Engineer: The binder covers a mostly helical patch, edged by loops, on a GIY-YIG nuclease family protein from Paenibacillus.

The target is: MKPEERKQAGNLYAHSHRLMGVYGLKHKQSGKWFIASAMNVEGKRNGLYFTLNMGGHINKRLSEDWKRDGEDAFEFHLLEELKPEEEYVANDEDRKKYVSRLKKLEEQWLNKLQPYEENGYHNRPADK

The starting minibinder, 68 residues long, is: EFYNNAADFLSWLDALLDSEESPHNRRVLRETRAAVRELVRRASPGDPEAEKTAAIYAIYLEFLRRIQ

This is the structural model for those sequences.
Amino acid sequence: MKPEERKQAGNLYAHSHRLMGVYGLKHKQSGKWFIASAMNVEGKRNGLYFTLNMGGHINKRLSEDWKRDGEDAFEFHLLEELKPEEEYVANDEDRKKYVSRLKKLEEQWLNKLQPYEENGYHNRPADK
Amino acid sequence: EFYNNAADFLSWLDALLDSEESPHNRRVLRETRAAVRELVRRASPGDPEAEKTAAIYAIYLEFLRRIQ
């Protein structure tokens, strides 16, 4: 999907729906993953693409591959949607609940894909 | 690509404003959004892409410095 088409689809989707979940950005040729979670996946996706297009510092290895190979070398994936038990409301209790659930789902996907060091865009967690 | 990048930045700032509770951070977010909007208003199709990219990057770096 071209950037303009993806942006248009994303804007329409964000207007109609708000998604929480775990997402990933995959470098197609290497199979490397960047994995994260968000309470607003569309907004975070747009921020991710913006920072990568600016040559930002978010993730050095990811930024270097993005700069070398370009946006079309990557695929954005919604790996798992977290559906709220009821319509989400912006308050501290709900936010803390869903942040905690998203963190657990993110860890499960990190364990599944093992995107560490030379095999991905994450640093291996420190030993105990 | 400048206008697309600016739109993505604005979308991100709006998403951050939706959940931000800190008065300081909300002010930073609003001021950053205003700066991006002003940059877009002033930009000319004939402006060098590198200059427009540098300008939006400067706004981004200042945002990162100010946000807590």

Analyst: That design is our first baseline. All structures and outcomes here are computed predictions, not laboratory measurements.

Engineer: What does N4→T/F9→V do to the binder? In helix 1, N4 has no steady contact, while F9 rests against target F50.

Analyst: Predicted affinity falls sharply, and no reliable pose emerges. Valine may be too short to reach F50, though the two substitutions aren't separated.

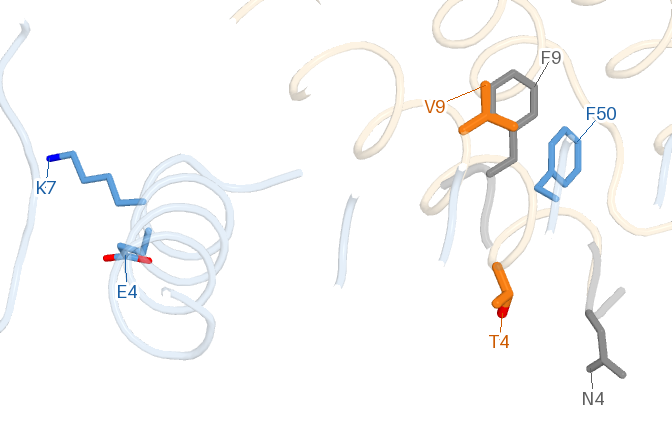
Binder N4→T/F9→V near target E4, K7 and F50, with old side chains gray, new ones orange and target residues blue. Only one of the repeated predictions is pictured each time, with dashes for its possible hydrogen bonds; the text goes by what most predictions agree on, which may be fewer bonds.

Engineer: And W12→Q/Y57→I? W12 covers target G47, F50 and T51, and Y57, in helix 3, meets target M54.

Analyst: It scores far below the baseline, with its placement uncertain. Removing two aromatic rings probably sacrifices much of the nonpolar packing.

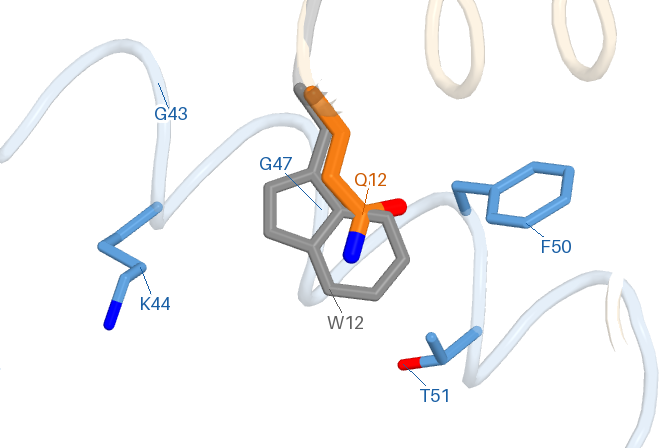
W12→Q overlaid on the baseline pose, with target G43, K44, G47, F50 and T51.

Engineer: What about N5→D/F9→T, where N5 touches target M54 and F9 touches target F50?

Analyst: This is expected to be a much weaker binder. No clear pose forms, perhaps because a charge and a small polar group suit those nonpolar partners poorly.

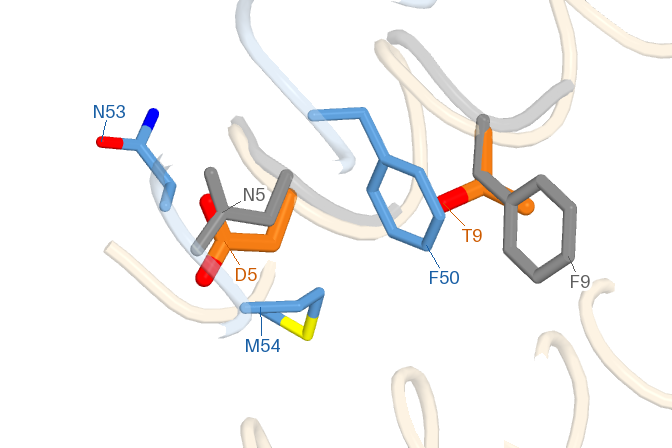
N5→D/F9→T overlaid on the baseline pose, with target F50, N53 and M54.

Engineer: F9→Y/E21→Q alters that F50 contact and a loop residue that grazes target R95. How does it fare?

Analyst: It is a poorer predicted binder, without a dependable pose. Tyrosine keeps the ring, but its hydroxyl may be costly to bury; losing the loop's charge could also matter.

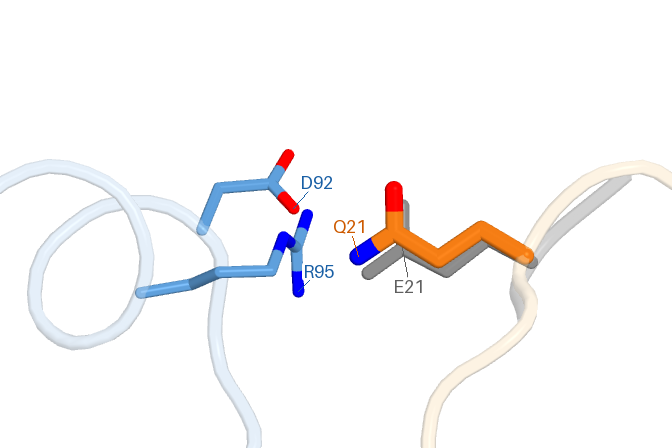
E21→Q overlaid on the baseline pose, with target D92 and R95.

Engineer: And D8→Q/S11→Y? Both original residues lie against target N46, and S11 hydrogen-bonds to it.

Analyst: Predicted affinity falls steeply, and the binder can't be placed reliably. Tyrosine may be too bulky to reproduce serine's close hydrogen bond.

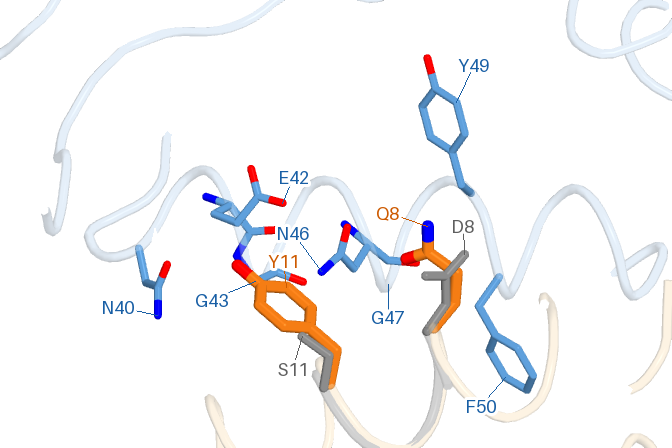
D8→Q/S11→Y overlaid on the baseline pose, with target residues including G43, N46 and Y49.

Engineer: What of N5→D/I56→K? Both positions touch target M54, and binder I56 also meets target F50.

Analyst: That is a far poorer predicted binder. With no trustworthy pose, I can only infer that charges are unwelcome against this hydrophobic patch.

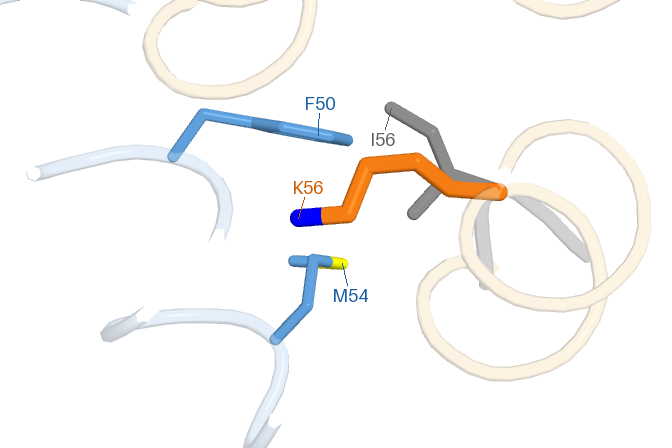
I56→K overlaid on the baseline pose, with target F50 and M54.

Engineer: How about D18→E/S19→R? Binder D18 forms a salt bridge with target R18, and S19 brushes target R95.

Analyst: It scores far below the baseline, and its pose is unresolved. The longer glutamate might misalign the bridge, or the new arginine might repel the target's arginines.

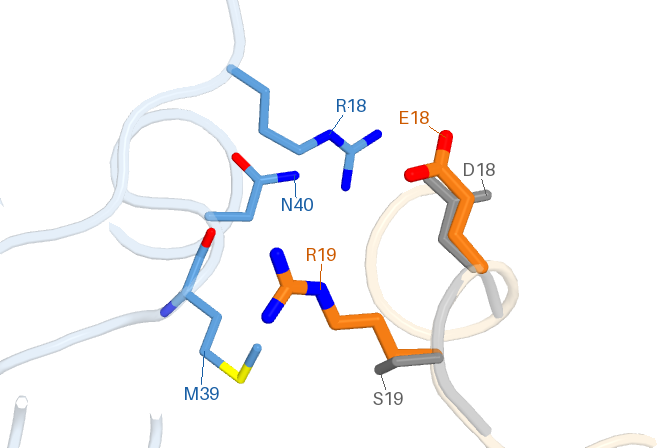
D18→E/S19→R overlaid on the baseline pose, with target R18, M39 and N40.

Engineer: Back at the pair touching target N46, what does D8→T/S11→K give?

Analyst: A much weaker binder is expected, with no convincing pose. Lysine may fit serine's space badly, and beta-branched threonine tends to be unfavorable in helices.

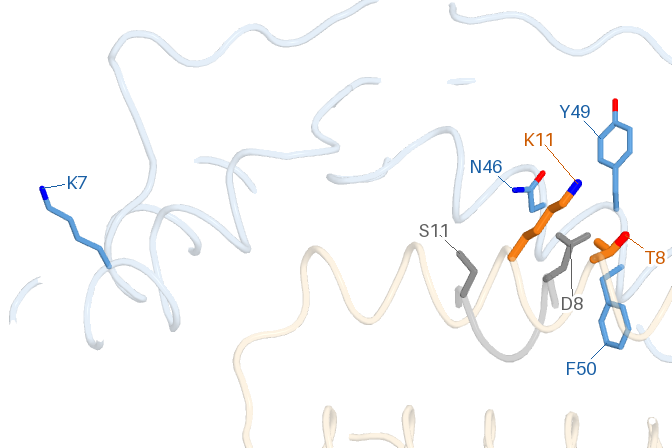
D8→T/S11→K near target K7, N46, Y49 and F50.

Engineer: And S11→D/I56→L, changing the hydrogen-bond partner of target N46 and a contact with target F50 and M54?

Analyst: Predicted affinity is about level, so the baseline stays. D11 keeps the hydrogen bond, while L56 only skims F50. A short polar residue and a similar hydrophobe seem tolerable here.

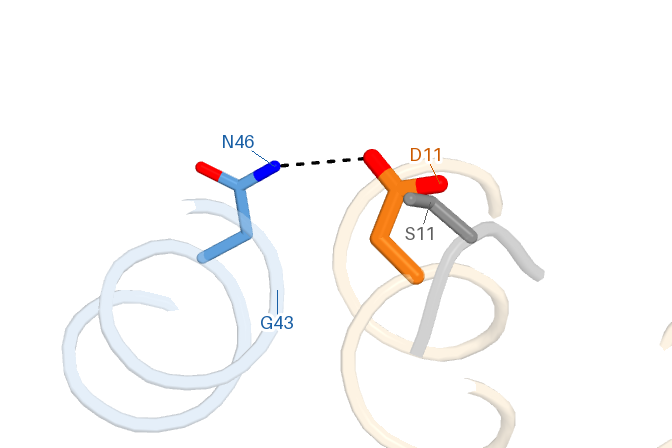
S11→D beside target G43 and N46.

Engineer: What happens with N4→I/L64→F? Neither N4 nor L64, in helix 3, contacts the target steadily.

Analyst: It scores about even with the baseline and isn't kept. Neither replacement finds a lasting contact, which probably explains the lack of change.

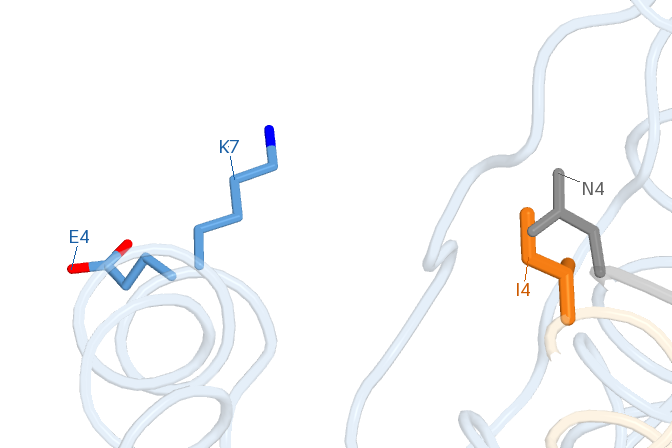
N4→I near target E4 and K7.

Engineer: And A15→D/Y57→R? A15 sits against target N40 and G43, and Y57 against target M54.

Analyst: Predicted affinity hardly moves, so the starting design remains the baseline. D15 touches target G43 and forms a salt bridge with target K44, while R57 lies on M54 and hydrogen-bonds to its backbone. The contacts don't explain why no gain follows.

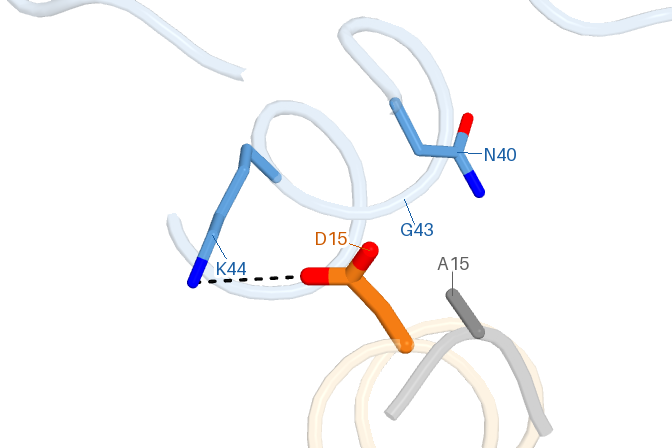
A15→D beside target N40, G43 and K44.

Engineer: How does D8→I/F9→N do, at the contacts with target N46 and F50 respectively?

Analyst: It is a much poorer predicted binder, lacking a settled pose. Polar asparagine is probably a poor substitute for a ring against F50, although I8 may contribute.

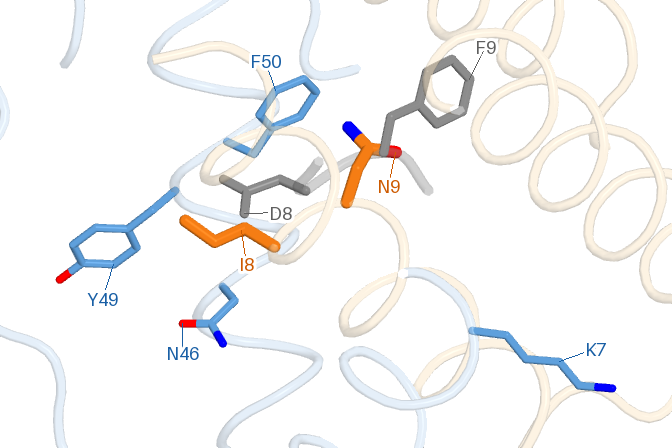
D8→I/F9→N near target K7, N46, Y49 and F50.

Engineer: What about D8→M/E21→M? D8 touches target N46, and E21 just reaches target R95.

Analyst: Predicted affinity rises sharply, and this becomes the baseline. M8 spans target N46, Y49 and F50, while M21 has no steady partner. A flexible, nonpolar chain reaching two aromatic rings is the likeliest reason, though this round doesn't isolate it.

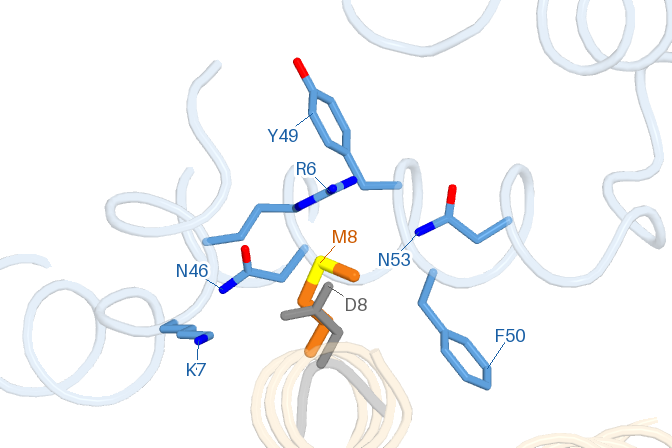
D8→M among target residues including N46, Y49, F50 and N53.

Engineer: On this baseline, what does A15→D/Y57→R do? Again, A15 meets target N40 and G43, and Y57 meets target M54.

Analyst: The variant is expected to be a stronger binder, and both substitutions carry forward. D15 keeps alanine's contacts, hydrogen-bonds to N40 and pairs with the charge of target K44; R57 stays against M54. Since the same pair is neutral on the starting design, M8 may steady the helix enough for these polar contacts to pay off.

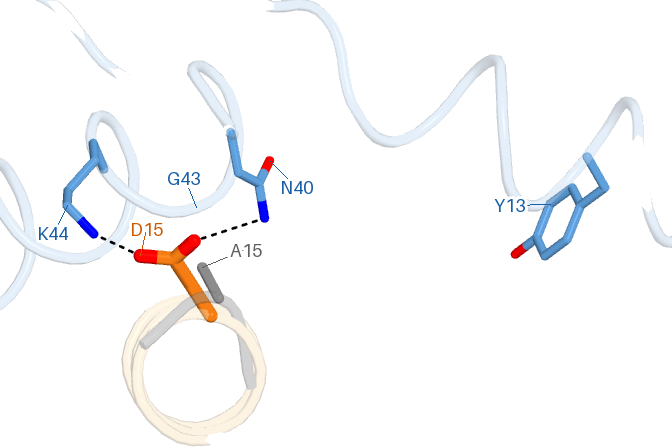
A15→D with target Y13, N40, G43 and K44.

Engineer: And F9→V/W12→T? Both rings touch target F50, and W12 also covers target G47 and T51.

Analyst: It scores far below the baseline. V9 only grazes target F50 and M54, and T12 retains just T51. The binder shifts, bringing its Y60 and L64 to target G56, but M8 leaves target Y49, and hydrogen bonds to target N46 and N53 disappear. The two rings together probably hold helix 1 in place.

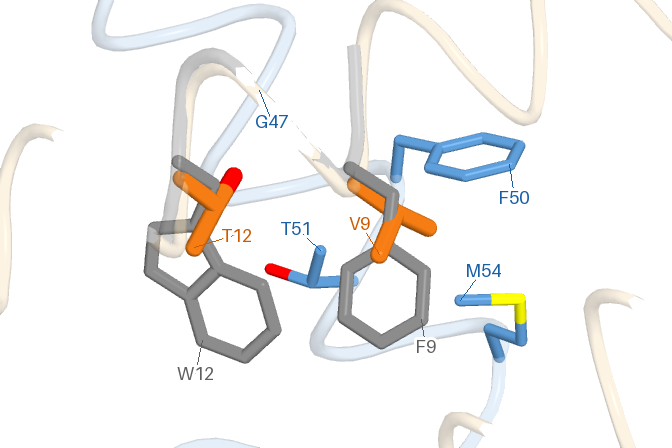
F9→V/W12→T with the old binder overlaid on the new pose, beside target G47, F50, T51 and M54.

Engineer: What comes of N4→R/M21→E? Neither current residue has a consistent target contact.

Analyst: It is a better predicted binder and becomes the baseline. R4 forms a salt bridge with target E71, though it lies near positive target R45, and the restored E21 sits near negative target D92. The new bridge plausibly outweighs those repulsions, but the substitutions aren't tested separately.

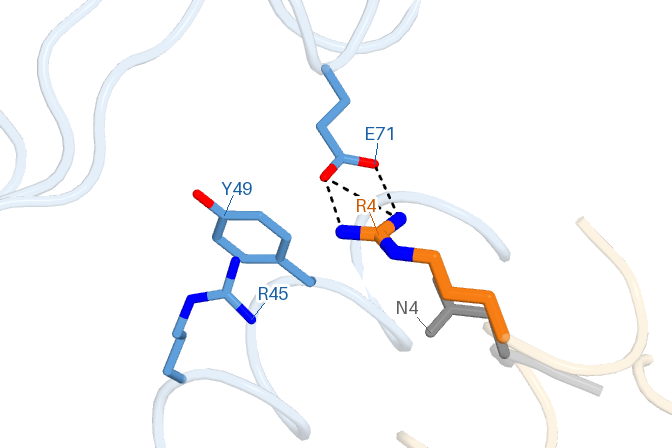
N4→R near target R45, Y49 and E71.

Engineer: And F9→M/S11→Y, replacing the ring on target F50 and the serine hydrogen-bonded to target N46?

Analyst: Predicted affinity falls a long way, so the baseline holds. M9 still meets F50, and Y11 lies across target E42, G43 and N46 without the hydrogen bond. Broader contact apparently can't make up for losing the ring, that bond, or both.

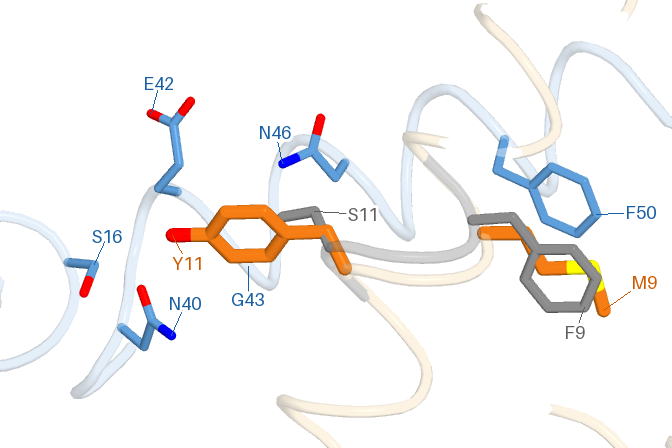
F9→M/S11→Y with target residues including E42, G43, N46 and F50.

Engineer: Which design ranks highest overall?

Analyst: The one carrying N4→R/D8→M/A15→D/Y57→R, with position 21 back to glutamate. It is a far better predicted binder than the start, and its interface is modelled with confidence.

Its sequence is: EFYRNAAMFLSWLDDLLDSEESPHNRRVLRETRAAVRELVRRASPGDPEAEKTAAIRAIYLEFLRRIQ

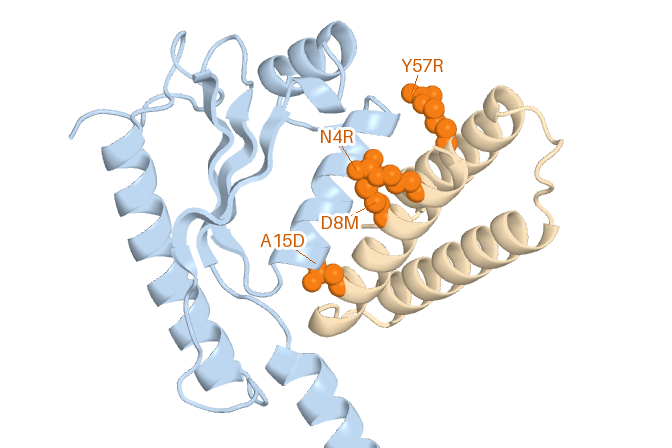
The final complex, with the target pale blue, the binder pale orange and side chains that differ from the start as orange spheres.

Engineer: So what does this target want from a binder?

Analyst: The predictions favor a nonpolar center around target F50, T51 and M54. The binder supplies aromatic F9 and W12 from helix 1, and I56 and Y60 from helix 3, while a long, flexible M8 extends the cover to target Y49.

Around that center, they favor matched polar partners. On the binder, a short serine or aspartate at 11 hydrogen-bonds to target N46, N5 to target N53, and R57 to the backbone of target M54. Acidic D15 and D18 face target K44 and R18, and basic R4 reaches target E71.

They disfavor shrinking the central rings, putting charges at binder positions 5 and 56, placing long or bulky residues at 11, and combining E18 with R19 in the binder. Every variant that replaces F9 scores below its baseline, even with tyrosine or methionine. Because the substitutions all come in pairs, each single-position preference remains an inference.